# Designing a minibinder for a Nitrospinaceae metal-binding protein

The target is a metal-binding protein from Nitrospinaceae, or possibly one domain of it: MISETANVKHLPTERVSSSQMIQEAEALGSARAKVIPVHEITLGHWVRLRCQFGCSFFNQRHTCPTFTPTSDEMGDILLSYRRAMMVEASNSADVHALVLCLESRLREKGFFKAFGMGALPCDLCEVCTIESNCKYPDRARPTLQACGIDVSQTLLNIGWDFAVKFQPCTEGHTIGMVLLD

The starting design is a 67-residue minibinder: MFRLRASYFVRANGRRYKVSFWDDGWYYVYDLDDDDFVYFDEFPPGMSYEEMLREYFGDDIEIELLR

Here is the predicted structure of the unmutated complex.
Amino acid sequence: MISETANVKHLPTERVSSSQMIQEAEALGSARAKVIPVHEITLGHWVRLRCQFGCSFFNQRHTCPTFTPTSDEMGDILLSYRRAMMVEASNSADVHALVLCLESRLREKGFFKAFGMGALPCDLCEVCTIESNCKYPDRARPTLQACGIDVSQTLLNIGWDFAVKFQPCTEGHTIGMVLLD
Amino acid sequence: MFRLRASYFVRANGRRYKVSFWDDGWYYVYDLDDDDFVYFDEFPPGMSYEEMLREYFGDDIEIELLR
């Protein structure tokens, strides 16, 4: 027996349901998507070590350290949010394009703080202009790892059994996130 | 960072749930049978956690504090 209204005297304030957001993500190329509380996002200072001493893009892209929020700064950012949408791109889908499109559509629906984060270093430019401002700030998005997010632990927290076979820079390369509200 | 205040296992209407209460005044309900987060809300002032669980799930439930 499921009696949502009989035993619960309150309903969520409706803006866009989790089901609607998940359906949109799947239509855009997600293999799966889940709306999660930001409390399930794990941050770790150790994540920086993989970027700094395990990736050639460190300090070479605006979407990588040291141009991105530290894990402490990301922790402060997350205090401004309640929910995030996690997405796993299908084999043929571009995670960057997926989170950007979702971000834009969610902003149009009133999620004015919506912000997408991707999986791989930016490739919008042939050579990143790290000595000046980013040429495409509206389209460039940081990677989850570059923001100090422990992607593997976050996936475990939300019930996504994800094999940790990848190097830190490529960890969760099919995984994106859109901060919601 | 957010700090977990309490976490409960709840059996209600033949289904299993985990409910987490946080220091920012929020709680959420995780459906253990569907492996999904099904509810997010601010914790009402003046209500104990057990009162909130009975408000959400009804009175005929099994509640176990996990931490």

## The site

On the target, a strand carrying K34, V35, I36 and P37 leads into helical V38, H39 and E40. Around them lie L43, L78, L79, R82, R83 and a stretch from K9 to S19. The binder meets this surface with its strands, loops and helix.

All structures and outcomes here are computed by a structural model: they are plausible, but no experiment has checked them. Each mutant is built on the baseline, the best design so far, and compared with it.

## Strand 4 and the surface around target P37

What happens with F40V, on the binder's strand 4?

Prediction: The mutant is expected to be a much weaker binder. F40 rests against target I36, P37 and R83, and with valine the model finds no reliable pose. This arrangement probably depends on the ring's large nonpolar surface.

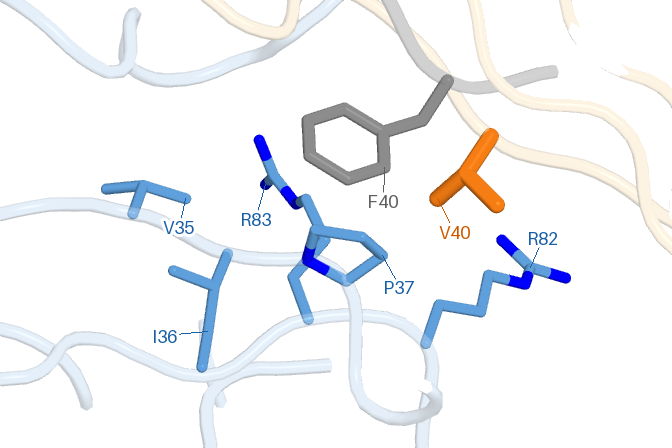
F40V near target I36, P37 and R83, with the old side chain gray, the new one orange and target residues blue. The close-ups each come from a single predicted structure, whose polar contacts are dashed; only those that persist from model to model count as bonds in the text.

How does the binder respond to F40A, D41G and Y56K?

Prediction: A far weaker binder is expected, again without a dependable pose. The edits remove the F40 ring, the helix's Y56 ring that lies against target V8, and D41, which only grazes target H10. Lost packing is a likely cause, though the edits cannot be separated.

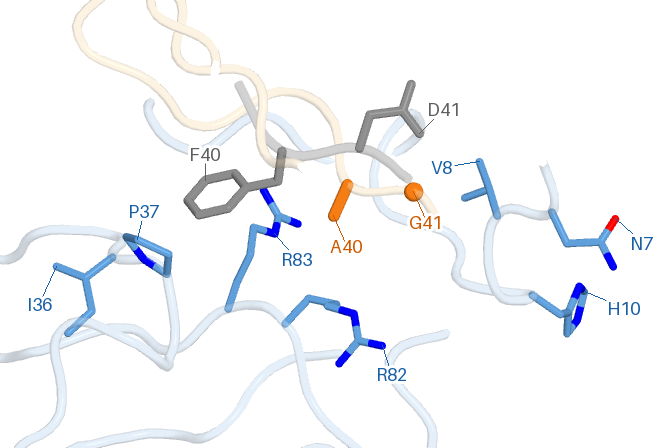
F40A and D41G near target H10, I36, P37 and R83.

What does S20K do on strand 2?

Prediction: This mutant is expected to be a stronger binder. Serine makes no lasting contact, whereas the long, positive lysine forms a salt bridge with target E40, which probably explains the gain. The pose shifts, and binder W26 now lies against target H39. S20K enters the baseline.

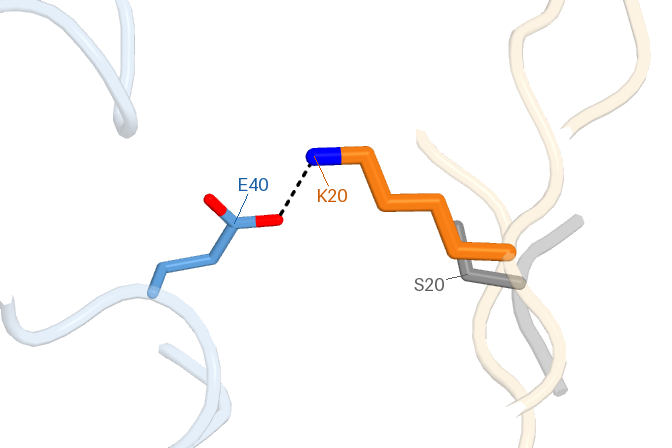
S20K with target E40.

What follows from Y28T, F37L and F40V together?

Prediction: We expect a stronger binder, in a different pose. On strand 3, Y28 touches target P37, H39 and E40, hydrogen bonding to the last; threonine keeps only P37. F37 covers target K34, I36, P37, E40 and I158, while leucine nestles against V35, I36, P37 and R83 and makes a backbone hydrogen bond with S18. V40 trades the ring's packing for backbone hydrogen bonds with target E14 and R82.

Smaller side chains may let strand 4 approach closely enough to use its backbone. F40V was costly alone, so its effect evidently depends on its surroundings. All three edits are carried forward.

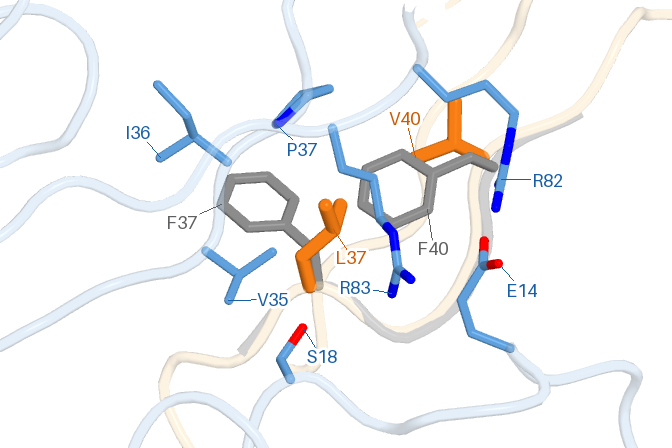
F37L and F40V with target E14, S18, V35, I36, P37, R82 and R83, the old binder laid onto the new pose.

## The helix and the binder's strands

Does E55A, in the helix, change anything?

Prediction: The mutant is expected to bind more weakly. Neither side chain holds a steady target contact, yet the pose shifts, and binder L37, V38 and Y39 lose contacts with target S18, E14 and P12, respectively. The local contacts do not explain why.

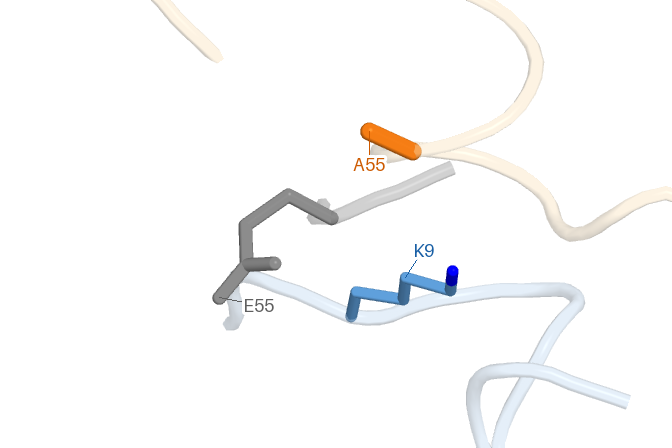
E55A near target K9.

What about D24G, L37R and Y56E?

Prediction: The expected result is a much weaker binder with no trustworthy pose. Loop residue D24 had hydrogen bonded to target H39, and Y56 had covered target L11 and P12 while bonding to the P12 backbone. Arginine at 37 would bring charge to a largely nonpolar patch beside positive target R83. Any of these changes could contribute.

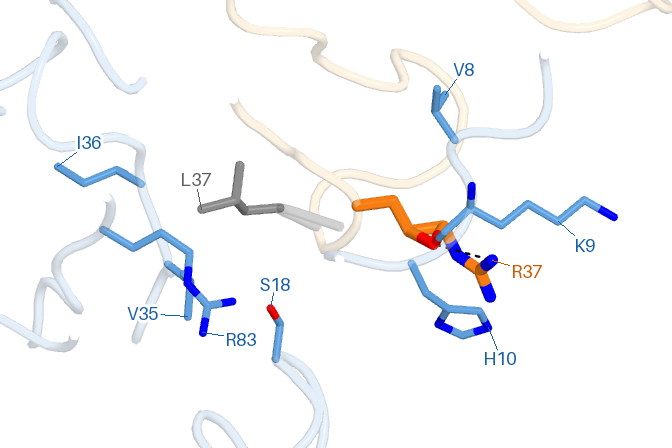
L37R near target S18, V35, I36 and R83.

How does W22H fare on strand 2?

Prediction: It is expected to be a far weaker binder. Tryptophan lies across target H39 and E40, and with histidine no convincing pose emerges. The smaller, more polar ring probably cannot supply the same packing surface.

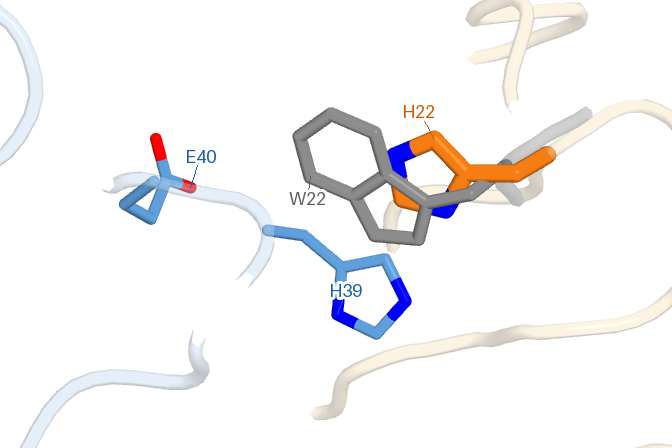
W22H with target H39 and E40, the mutant laid onto the baseline's pose.

What if the binder carries both Y39S and E55A?

Prediction: Binding is expected to stay about the same. Y39 lies along target P12, T13 and E14; serine leaves them, and position 55 still has no steady partner. As the pose shifts, binder W26 loses target H39, and binder D36 and L37 lose their hydrogen bonds with target S18. These losses do not explain an even result, especially as E55A alone was unfavorable. The baseline stays.

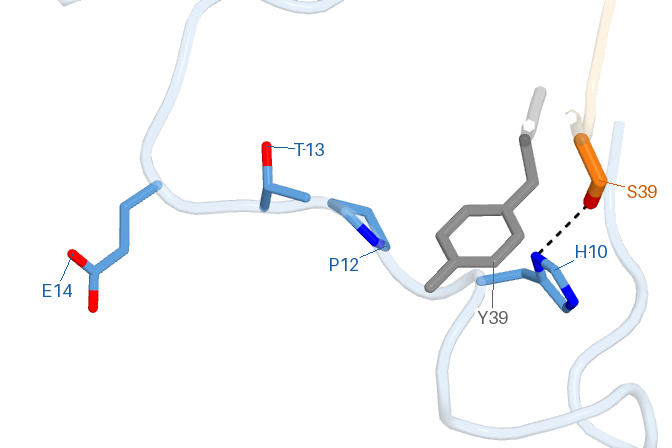
Y39S near target P12, T13 and E14.

Where do L37V and Y39E lead?

Prediction: A much weaker binder is expected. Valine retains target I36 and P37 but loses V35, R83 and the S18 bond, while glutamate gives up tyrosine's contacts. In the shifted pose, binder Y30 moves from target P37 and E40 to K34. Since the Y39S mutant managed without the ring, the shorter side chain at 37 or a new negative charge near target E14 may be responsible.

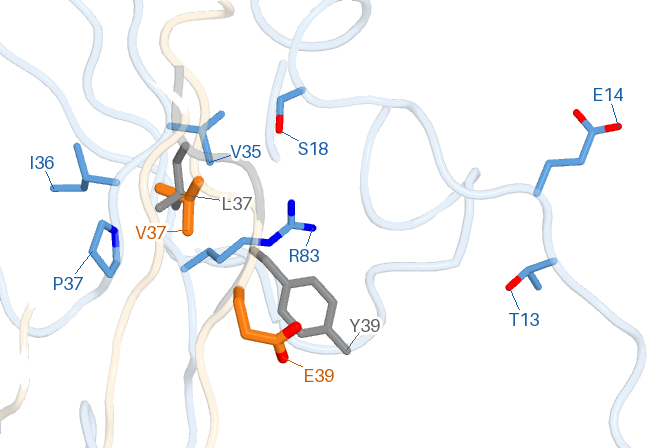
L37V and Y39E near target T13, E14, S18, V35, I36 and P37.

What is the effect of D24S with D36V?

Prediction: This mutant is expected to be a weaker binder. D24 hydrogen bonds to target H39, and D36, on strand 4, to target S18. Serine only brushes H39, and valine, whose side chain cannot hydrogen bond, only brushes S19. Binder V38 and V40 also lose their backbone bonds with target E14. Either aspartate may help hold the binder in place.

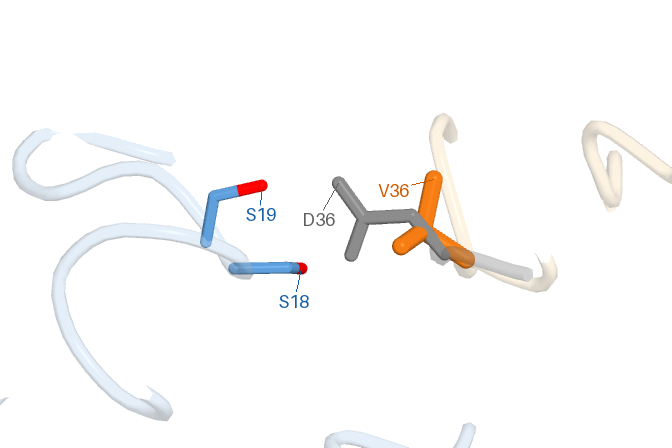
D36V near target S18 and S19.

How does F57E play out in the helix?

Prediction: We expect a far weaker binder. Phenylalanine leans on target L11, a natural nonpolar partner, while glutamate has no lasting contact. The pose shifts, and strand 4 loses its hold on target T13 and E14. The ring may help position both helix and strand.

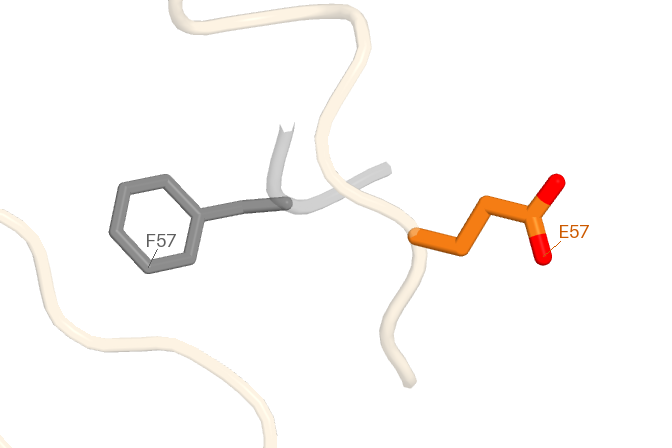
F57E, with the old binder laid onto the new pose.

## Strand 1 and the end of strand 4

What do the binder edits E42P and F43L bring?

Prediction: The pair is expected to give a stronger binder. Neither position steadily touches the target before or after. Elsewhere, binder E55 gains a salt bridge with target K9, while binder V38 loses its backbone bond with target E14. Proline may stiffen the end of the strand, but the contacts give no clear explanation. Both edits join the baseline.

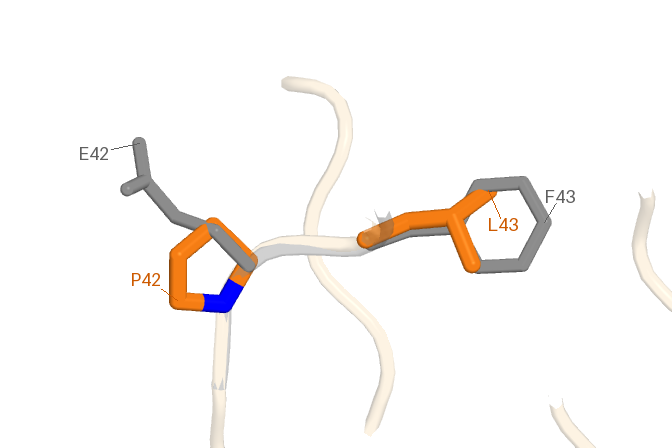
E42P and F43L on the binder.

And F9L, on the binder's strand 1?

Prediction: The mutant is expected to bind more strongly. Neither residue has a steady target contact, and the bridge between binder E55 and target K9 disappears. The contacts leave the gain unexplained; packing within the binder may be involved. F9L is kept.

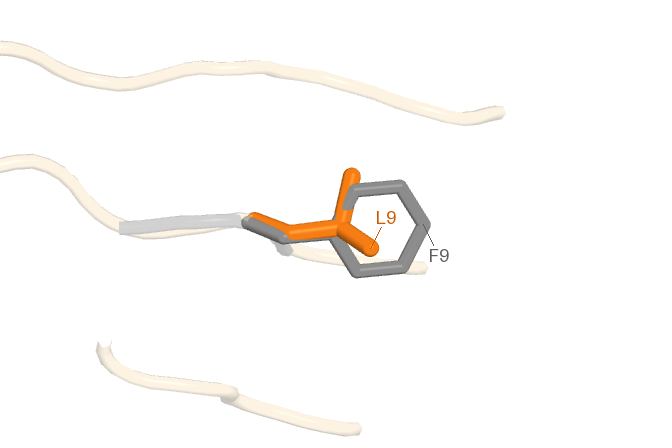
F9L on the binder.

## The N-terminal loop, the helix and strand 4

What results from F2M, K20R and E55D?

Prediction: A much weaker binder is expected. In the N-terminal loop, methionine keeps phenylalanine's contacts with target V38 and H39 but exchanges L79 for L78. Arginine preserves the bridge to target E40, and aspartate loses a faint touch with target K9. Such modest changes do not readily account for the drop, though a flexible methionine may fit less snugly than a ring.

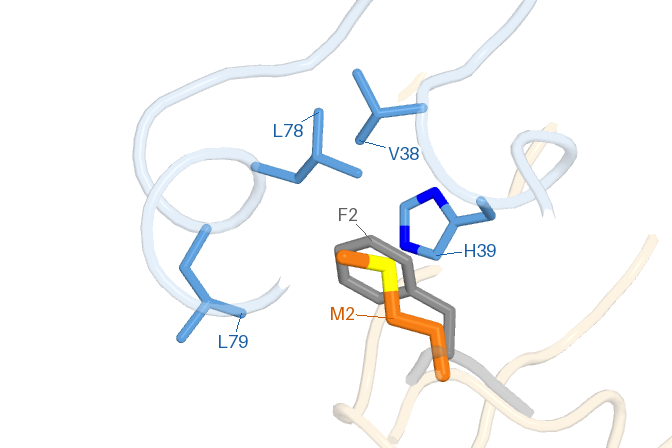
F2M with target V38, H39, L78 and L79.

How does the binder take V38H, Y56F and F57Q?

Prediction: It is expected to be a far weaker binder. V38 skims target P12 to E14, whereas histidine rests on R15. Phenylalanine at 56 lacks tyrosine's hydroxyl and loses both the bond to the target P12 backbone and the packing on L11 and P12. Position 57 drifts from grazing target K9 and L11 to grazing E4, T5 and N7. The hydroxyl may anchor the helix, but the pose shifts and no edit is isolated.

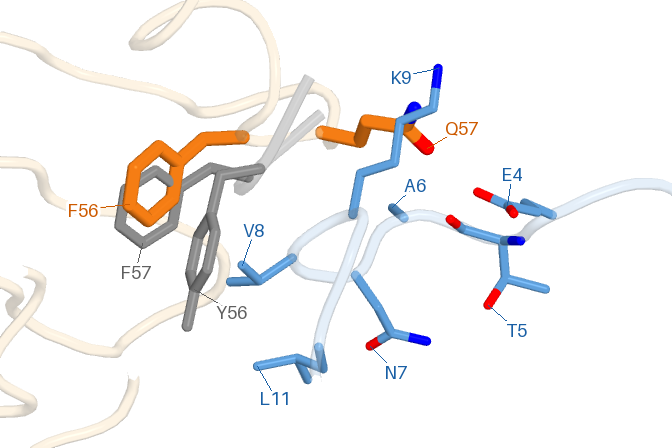
Y56F and F57Q near target E4, T5, N7, K9 and L11.

What happens when F2D accompanies V38Q?

Prediction: The expectation is a much weaker binder. Aspartate abandons phenylalanine's contacts with target V38, H39 and L79, and glutamine merely brushes target L11 in place of P12 to E14. The pose shifts, and binder M1 leaves target L43. A charged side chain probably suits this mostly hydrophobic patch poorly, though V38Q may share the cost.

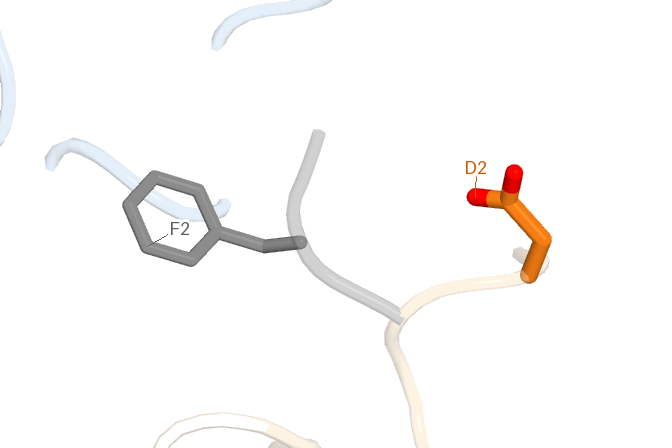
F2D, with the old binder laid onto the new pose.

What does L37Y do on strand 4?

Prediction: This mutant is expected to bind far more weakly. Tyrosine keeps target I36 and P37 and gains a hydrogen bond to E40, but loses V35, R83 and the S18 bond. The pose shifts, and binder Y30 gives up its own bond to target E40 for one to K34. The ring seems too bulky for the space leucine occupies.

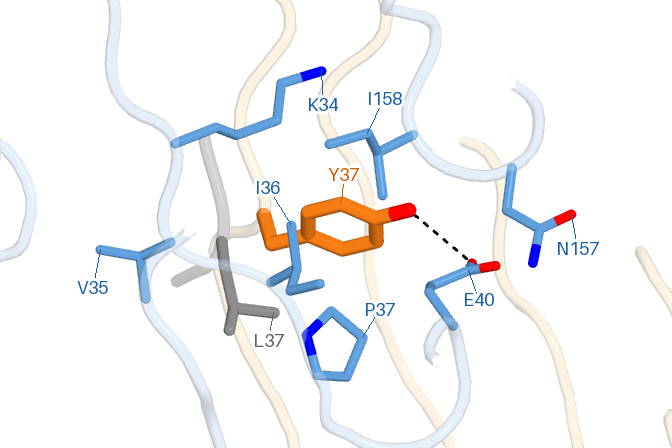
L37Y with target V35, I36, P37 and E40.

What about D36E with V40D?

Prediction: A far weaker binder is expected. Position 36 stays at the fringe of target S18. Aspartate at 40 forms a salt bridge with target R82, but valine's backbone bonds with E14 and R82 and its contact with P37 vanish. In the shifted pose, binder L37 loses target S18 and V35. The new bridge apparently cannot offset a displaced strand.

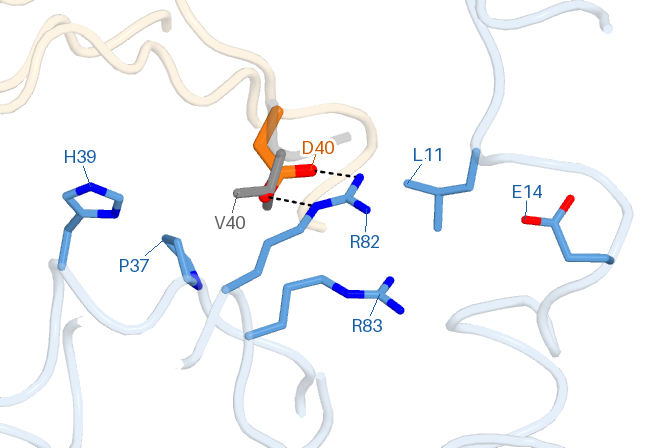
V40D near target E14, P37 and R82.

## What the target wants

The best design carries F9L, S20K, Y28T, F37L, F40V, E42P and F43L. It has a confidently modelled interface and is expected to be a much stronger binder than the start.

Its sequence is: MFRLRASYLVRANGRRYKVKFWDDGWYTVYDLDDDDLVYVDPLPPGMSYEEMLREYFGDDIEIELLR

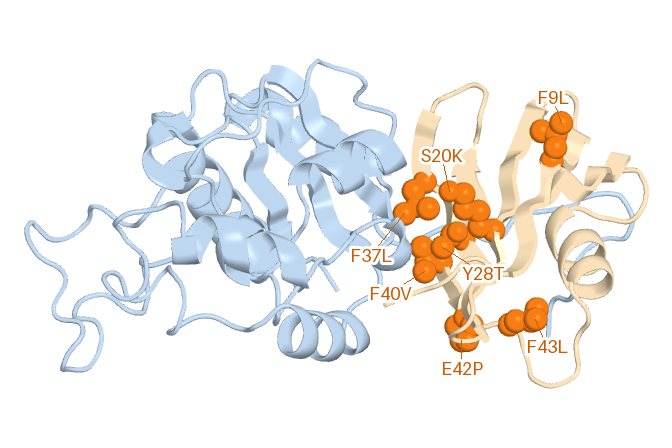
The final complex, with the target pale blue, the binder pale orange and side chains that differ from the start as orange spheres.

Around target H39 and E40, the predictions favor tryptophan at binder position 22 and lysine at 20, supported by hydrogen bonds from binder D24 and Y30. The patch at target V38 and L79 appears to suit phenylalanine at position 2.

Around target V35 to P37, they favor leucine at 37 and valine at 40, introduced together with threonine at 28, so that the strand's backbone can bond with target S18, E14 and R82. Near target L11 and P12, they favor tyrosine at 56 and phenylalanine at 57. Binder Y39 appears more dispensable, while L9 and the P42 and L43 pair help without steady target contacts.

The predictions argue against shrinking W22, enlarging L37 or placing charges at 2, 37, 40, 56 and 57, although much of that evidence comes from combined edits. A new salt bridge or hydrogen bond is unlikely to help if it dislodges strand 4.